Biochemist: The target is an excisionase from Pseudomonadota: MIRWLTISKFAAESGYSEKAIRRKIEDRIWAEGRIWRKAPDGRILISTEGYEEWVERGGVLKRIQPRVSKSRE

The starting antibody Fv, numbered sequentially along each chain, is: VH: EVQLVESGGGLVQPGGSLRLSCAASGFTIRHNIMHWVRQATGKGLEWVSGIHIFGSISYPDSVKGRFTISRENAKNSLYLQMNSLRAGDTAVYYCARVELAPGGGGIGMAVWGQGTTVTVSS VL: DIQMTQSPSTLSASVGDRVTITCRASQSIYNVLAWYQQKPGKAPKLLIYKASNLQSGVPSRFSGSGSGTEFTLTISSLQPDDFATYYCKQSYDGYTFGQGTKVEIK

A model of the two together, with the target as the first chain:
Amino acid sequence: MIRWLTISKFAAESGYSEKAIRRKIEDRIWAEGRIWRKAPDGRILISTEGYEEWVERGGVLKRIQPRVSKSRE
Amino acid sequence: EVQLVESGGGLVQPGGSLRLSCAASGFTIRHNIMHWVRQATGKGLEWVSGIHIFGSISYPDSVKGRFTISRENAKNSLYLQMNSLRAGDTAVYYCARVELAPGGGGIGMAVWGQGTTVTVSS
Amino acid sequence: DIQMTQSPSTLSASVGDRVTITCRASQSIYNVLAWYQQKPGKAPKLLIYKASNLQSGVPSRFSGSGSGTEFTLTISSLQPDDFATYYCKQSYDGYTFGQGTKVEIK
Repeated sequence: MIRWLTISKFAAESGYSEKAIRRKIEDRIWAEGRIWRKAPDGRILISTEGYEEWVERGGVLKRIQPRVSKSRE
Repeated sequence: EVQLVESGGGLVQPGGSLRLSCAASGFTIRHNIMHWVRQATGKGLEWVSGIHIFGSISYPDSVKGRFTISRENAKNSLYLQMNSLRAGDTAVYYCARVELAPGGGGIGMAVWGQGTTVTVSS
Repeated sequence: DIQMTQSPSTLSASVGDRVTITCRASQSIYNVLAWYQQKPGKAPKLLIYKASNLQSGVPSRFSGSGSGTEFTLTISSLQPDDFATYYCKQSYDGYTFGQGTKVEIK
């Protein structure tokens, strides 16, 4: 199940410190949109599925599958 | 010191059940990716189950519906419940932890237990 | 879904030989491949991760290369401690081990 967690909740469930999480975002180690995004209220949210995928595949998963290209046919 | 110790193996008849345990020390199982991997005598390694940090669980088709992975944070332990056992399930069963690379990304099973032997024999 | 095929299945070699083991994936796994060493009666030991990175404590005579579908583990000068079975494993989609390569003393 895909869950979007605040940084504090992600830290509590993953064992990362909040500082470590913010550094991965700031240093662009985690791809925006895929692993994290800003909520409409400005808070940073972390995808549990995005993180798990990154962990399993490392940083090599930068490839975007364009679902939009299918709809243009 | 990081350690994994499996237990609960034994001799069981076809159709029977066993529960394997893996006790972890030196780290928190809840915050780690954990796997079960088996190996029949004279054969290769076969992955049989995994549980991810946020609780995503996976199985290969060969054991799906018969095996259940779980963890118990209070005991810092991983479990494999094996039901409807067959002769083909005879193997040494290892638990393993994935090590995270510096800068992120899961990479491989760097911490292994010693294994526990399951024999399914009529 | 992703099959991993190792070659050779068995390899006889002498101390000092250069040993090369190959692993082929049925589809691209990028560099999401690891190599393990296993001795009889022991758990596997991680050698190489992400195709080419040496795990801490692994001797520098071990190296890995490749990406996509073709991968190689090389032992530059075989030592007595290196007689073992070697496995590749993909973790790009699911988890699949190769069938293993046994390196035996000649």

How does it sit?

Structural biologist: Every structure and binding outcome here is predicted, not measured. Heavy-chain Phe54 lies among the target's Leu5, Phe10, Glu13, Ser14, Thr48, Tyr51 and Glu52. Heavy-chain His52, Ser56 and Gly106 hydrogen-bond to target Glu56, Glu52 and Val55, respectively, while the light chain meets target Glu56, Arg57 and Val60.

Biochemist: Does heavy-chain H52M+G106P leave binding unchanged?

Structural biologist: Yes, predicted binding is about the same. In CDR-H2, methionine keeps histidine's packing against target Glu52, Val55 and Glu56 but loses the hydrogen bond. In CDR-H3, proline has no backbone NH, and the bond to Val55 disappears. Those losses have no obvious cost, and the starting design remains the current lead.

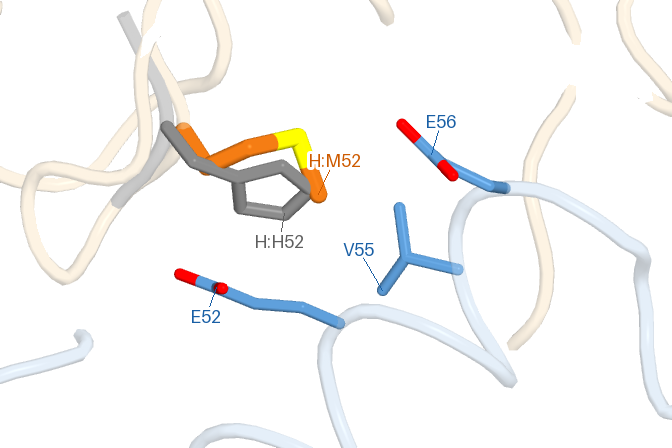
Heavy-chain H52M beside target Glu52, Val55 and Glu56, with the old side chain gray, the new one orange and target residues blue. Only one of the repeated predictions is pictured each time, with dashes for its possible hydrogen bonds; only those that persist from model to model count as bonds in the text.

Biochemist: Which direction does affinity move with light-chain Y30F?

Structural biologist: Nowhere much, in the prediction. Both rings rest on target Val60, so this CDR-L1 hydroxyl seems dispensable.

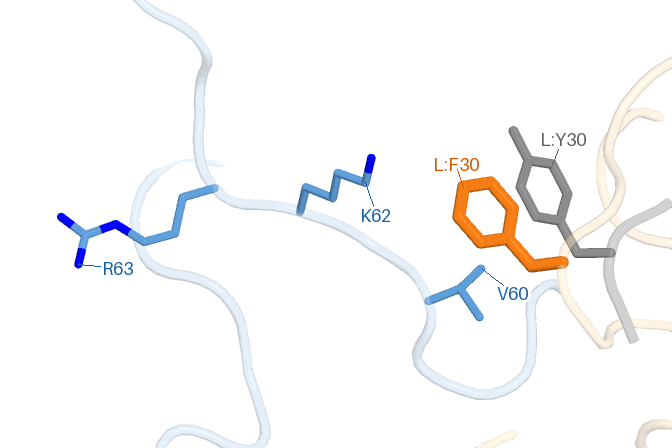
Light-chain Y30F near target Val60, Lys62 and Arg63.

Biochemist: Predict the consequence of heavy-chain F54R+G105N.

Structural biologist: Probably weaker engagement, with no reliable pose. Arginine brings charge to the partly hydrophobic site that held the phenyl ring, a plausible cause. But the replaced CDR-H3 glycine, which grazes target Trp54, Val55 and Gly58, could also matter.

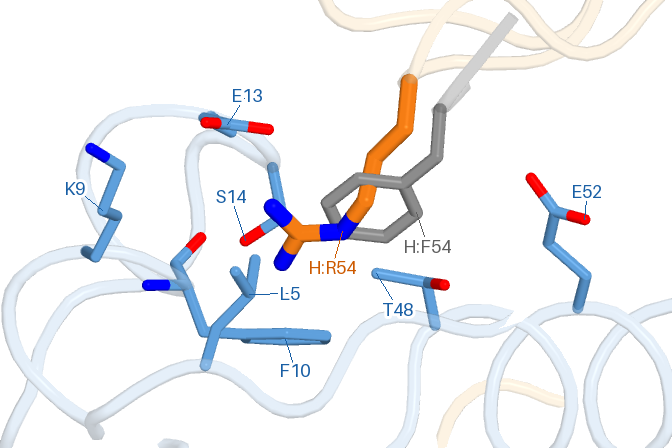
Heavy-chain F54R overlaid on the earlier pose, near target Leu5, Phe10 and Glu52.

Biochemist: Does light-chain V32W leave binding as it is?

Structural biologist: Yes, roughly, as modelled. Tryptophan leans on target Arg57 as valine does. Heavy-chain Gly105 gains a backbone bond to target Val55 while light-chain Tyr30 loses target Val60, perhaps an even trade.

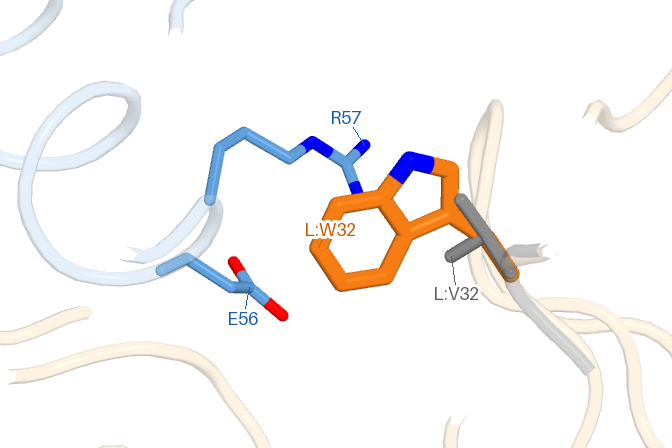
Light-chain V32W in the new pose, beside target Glu56 and Arg57.

Biochemist: Where does affinity go with heavy-chain F54S+G104A?

Structural biologist: Downward, by prediction, and the pose becomes uncertain. Serine is too small to reproduce the ring's broad packing, whereas Gly104 only brushes target Trp54. I suspect the missing ring, though neither replacement is isolated.

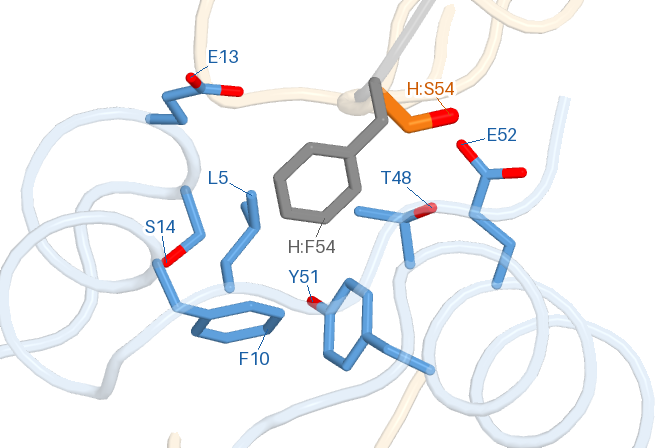
Heavy-chain F54S overlaid on the earlier pose, near target Leu5, Phe10 and Tyr51.

Biochemist: What would heavy-chain H52D do to engagement?

Structural biologist: Probably weaken it, and no dependable pose emerges. Aspartate puts negative charge where histidine meets target Glu52 and Glu56. Repulsion would explain why it fares worse than the candidate carrying neutral methionine.

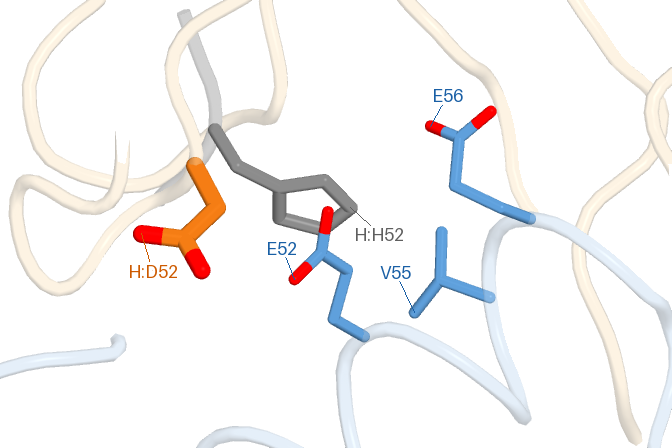
Heavy-chain H52D with target Glu52, Val55 and Glu56.

Biochemist: Is binding unchanged by heavy-chain G104R?

Structural biologist: Yes, the prediction barely moves. Glycine skims target Trp54 and arginine skims Gly58, so neither seems to contribute much. The starting design still leads.

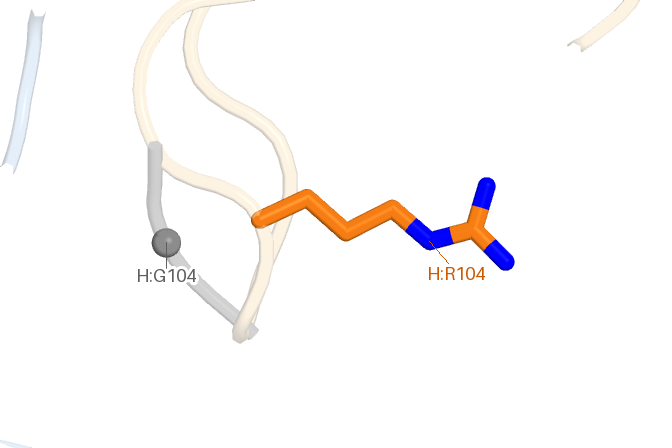
Heavy-chain G104R in the new pose, with no target residue close enough to draw.

Biochemist: Which way does heavy-chain H31N move affinity?

Structural biologist: Upward, in the model, making this the current lead. In CDR-H1, histidine packs against target Ser14, while the smaller asparagine merely grazes Glu13. Heavy-chain Gly103 gains a backbone hydrogen bond to target Lys24, so the benefit may come indirectly, from how the loops settle.

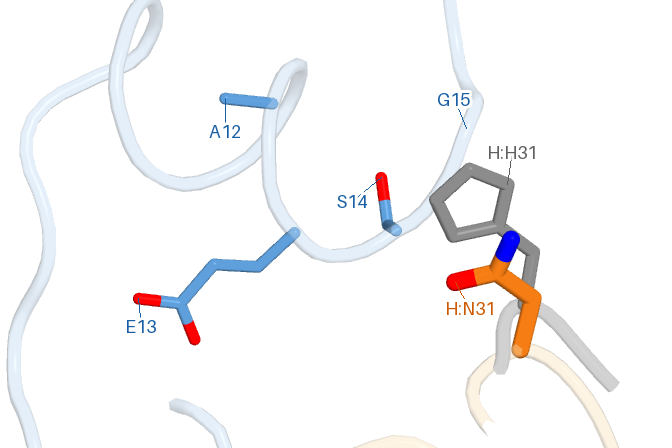
Heavy-chain H31N near target Glu13 and Ser14.

Biochemist: What do you expect from heavy-chain L100K?

Structural biologist: Probably weaker engagement. This CDR-H3 leucine lightly touches target Tyr51 and Val55; lysine brushes Ser14, Tyr16 and Tyr51 without an acidic partner. Light-chain Tyr92 picks up target Val60, but heavy-chain Gly103 loses its bond to Lys24, which may be the cost.

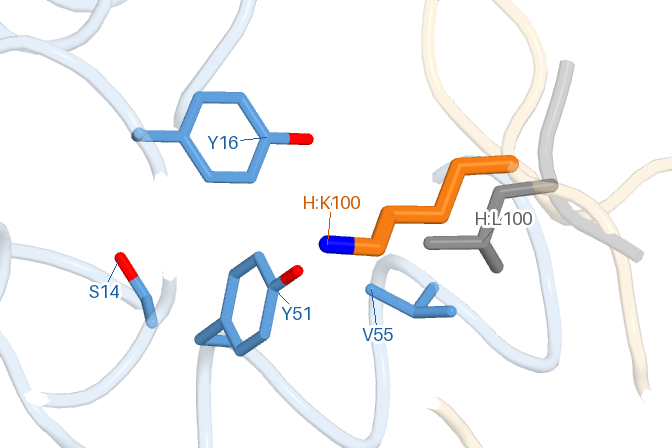
Heavy-chain L100K among target Ser14, Tyr16, Tyr51 and Val55.

Biochemist: Does heavy-chain N31H+H52K leave binding unchanged?

Structural biologist: No, predicted binding goes down. The restored His31 packs on target Ser14 and Gly15. Lys52 lies against target Glu52 and Glu56 but forms no salt bridge, and gives up histidine's hydrogen bond and Val55 contact. Since the candidate also undoes a helpful replacement, I cannot blame lysine alone.

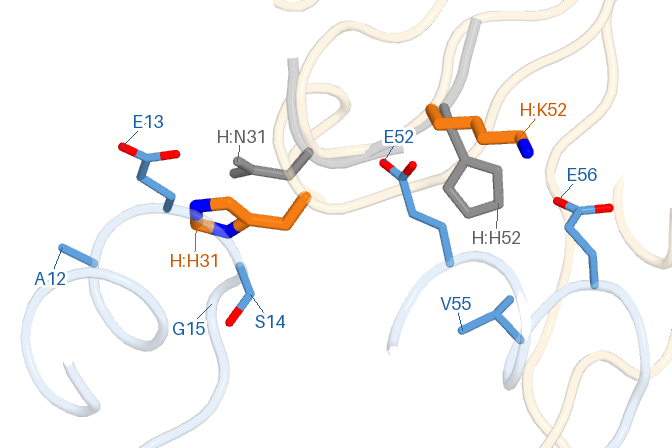
Heavy-chain N31H+H52K with target Ser14, Gly15, Glu52 and Glu56.

Biochemist: How does affinity respond to light-chain N31E?

Structural biologist: Computed affinity stays about level. Asparagine hardly reaches target Val60 and glutamate makes no lasting contact, suggesting a peripheral position. The lead keeps asparagine.

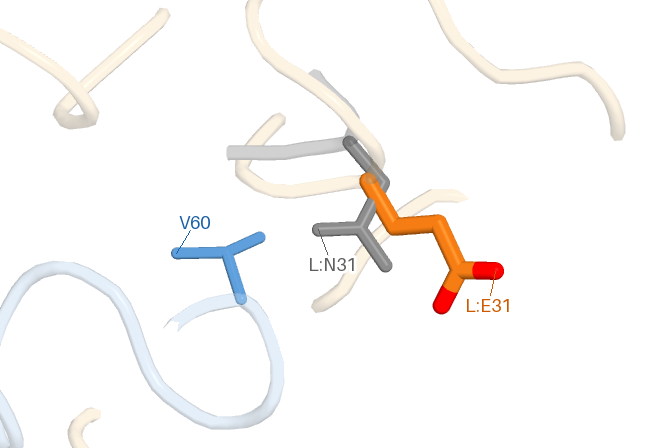
Light-chain N31E near target Val60.

Biochemist: Predict the effect of heavy-chain G105N + light-chain Y92D.

Structural biologist: Probably weaker engagement. Asn105 packs on target Gly58, and CDR-L3 Asp92 forms salt bridges with target Arg57 and Lys62. However, tyrosine's packing and backbone bond to Arg57 are gone. Exposed salt bridges may not repay that loss, though either replacement could be responsible.

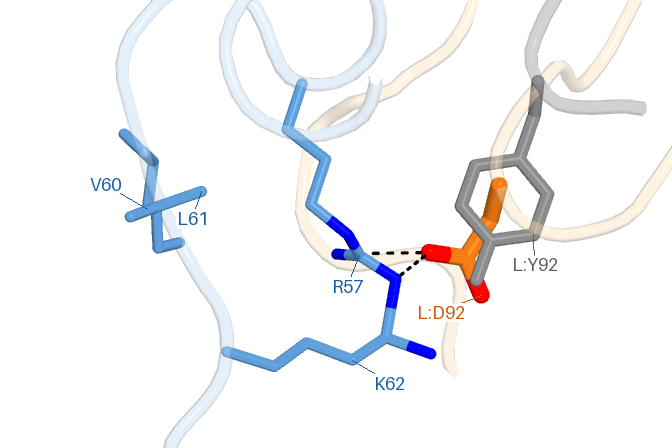
Light-chain Y92D near target Arg57 and Lys62.

Biochemist: Does binding hold steady with light-chain Y30E?

Structural biologist: No, it is predicted to fall. Glutamate lies against target Lys62, abandoning tyrosine's contact with Val60, and new contacts from light-chain Lys50 to target Gly58 do not rescue it. Since phenylalanine is tolerated, this position seems to prefer a ring to an acid.

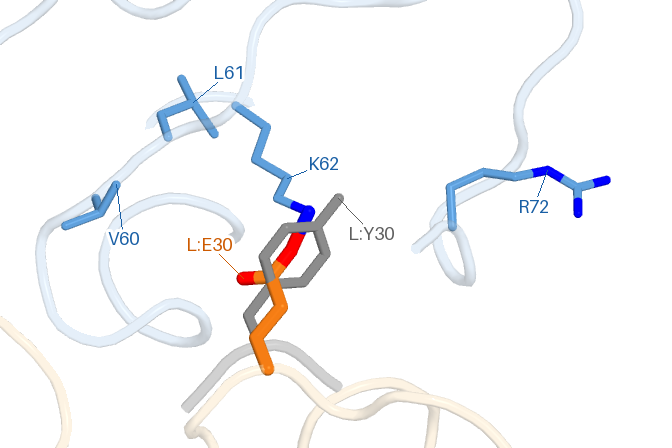
Light-chain Y30E near target Val60 and Lys62.

Biochemist: Which direction does affinity take with heavy-chain S56E?

Structural biologist: Sharply downward, in the prediction, with no trustworthy pose. This CDR-H2 serine hydrogen-bonds to target Glu52. A longer, negative side chain probably both crowds and repels that carboxylate.

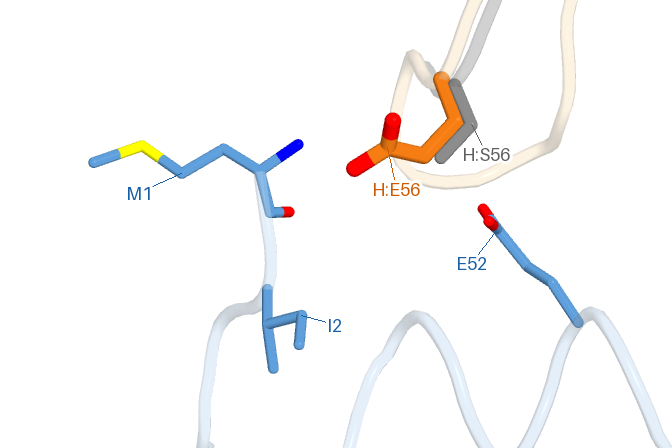
Heavy-chain S56E overlaid on the earlier pose, near target Met1, Ile2 and Glu52.

Biochemist: What follows from heavy-chain G106A?

Structural biologist: Probably stronger engagement, and it joins heavy-chain H31N in the current lead. Alanine keeps glycine's backbone bond to target Val55 and adds packing against that residue. Unlike the earlier proline, it seems to add nonpolar contact without sacrificing the bond.

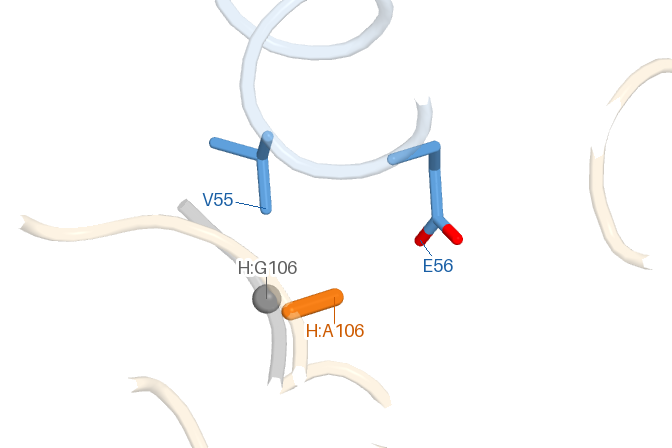
Heavy-chain G106A beside target Val55 and Glu56.

Biochemist: Does heavy-chain G105V + light-chain V32L leave binding unchanged?

Structural biologist: No, predicted binding goes up, and both enter the current lead. Val105 packs on target Trp54, which glycine only grazes. Leu32 settles against target Arg57, which valine barely reaches in the preceding lead. Both plausibly improve the fit, but I cannot divide the credit.

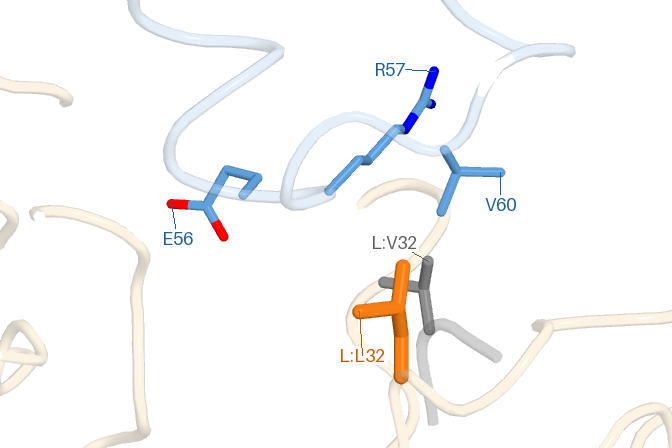
Light-chain V32L beside target Glu56, Arg57 and Val60.

Biochemist: Where does heavy-chain I33S take affinity?

Structural biologist: Downward, as computed. This CDR-H1 isoleucine lightly touches target Val55 and Glu56, while serine reaches only Glu56. Such faint contacts explain little, though isoleucine's bulk may support neighbouring loops.

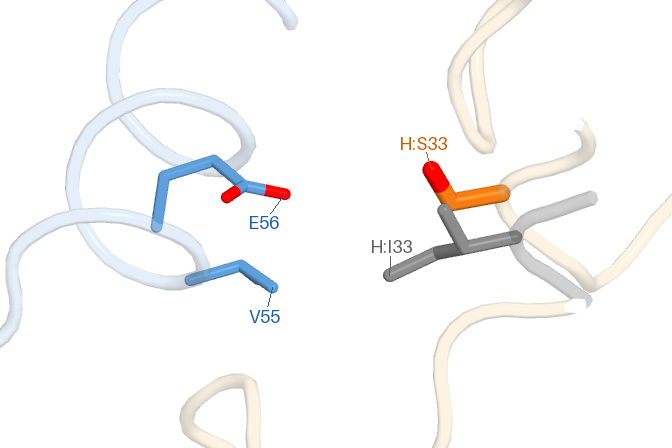
Heavy-chain I33S near target Val55 and Glu56.

Biochemist: Predict what heavy-chain R30H does to engagement.

Structural biologist: Probably little change. In CDR-H1, arginine just brushes target Glu13 and histidine has no steady contact, so little seems at stake. The lead keeps arginine.

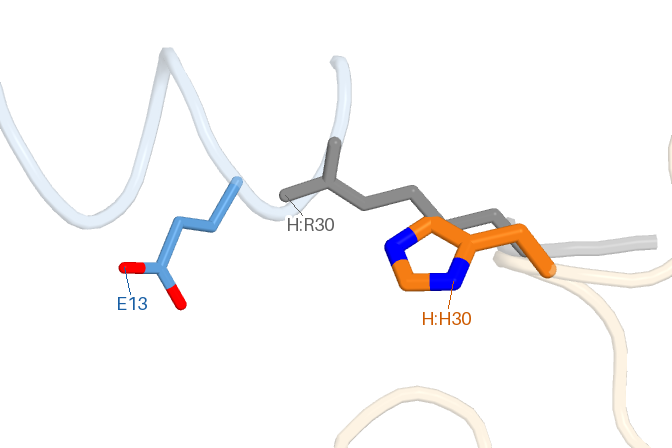
Heavy-chain R30H near target Glu13.

Biochemist: Which design comes out best?

Structural biologist: The one carrying heavy-chain H31N+G105V+G106A and light-chain V32L. Its predicted binding is far better than the starting design's, with moderate confidence in the interface.

Its sequence is: VH: EVQLVESGGGLVQPGGSLRLSCAASGFTIRNNIMHWVRQATGKGLEWVSGIHIFGSISYPDSVKGRFTISRENAKNSLYLQMNSLRAGDTAVYYCARVELAPGGVAIGMAVWGQGTTVTVSS VL: DIQMTQSPSTLSASVGDRVTITCRASQSIYNLLAWYQQKPGKAPKLLIYKASNLQSGVPSRFSGSGSGTEFTLTISSLQPDDFATYYCKQSYDGYTFGQGTKVEIK

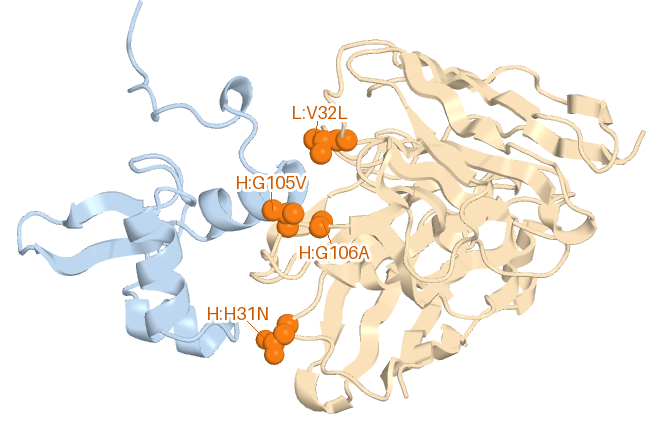
The final complex, with the target pale blue, the binder pale orange and side chains that differ from the start as orange spheres.

Biochemist: What does this target want from a binder?

Structural biologist: The predictions favor close packing along its helix from Thr48 to Arg57. In CDR-H2, that means aromatic Phe54 near target Leu5 and Phe10, Ile53 against Tyr51, and neutral hydrogen-bonding His52 and Ser56 facing the target's glutamates. In CDR-H3, they favor alanine at 106 against target Val55, with valine at 105 against Trp54 arriving alongside light-chain Leu32 against Arg57. Heavy-chain Asn31 and Ile33 are worth keeping, as are rings at light-chain 30 and probably 92.

They disfavor acids at heavy-chain 52 and especially 56, lysine at heavy-chain 100, and probably any loss of the Phe54 ring. Trading light-chain rings for acids also fares poorly in the models, even with target arginine and lysine nearby.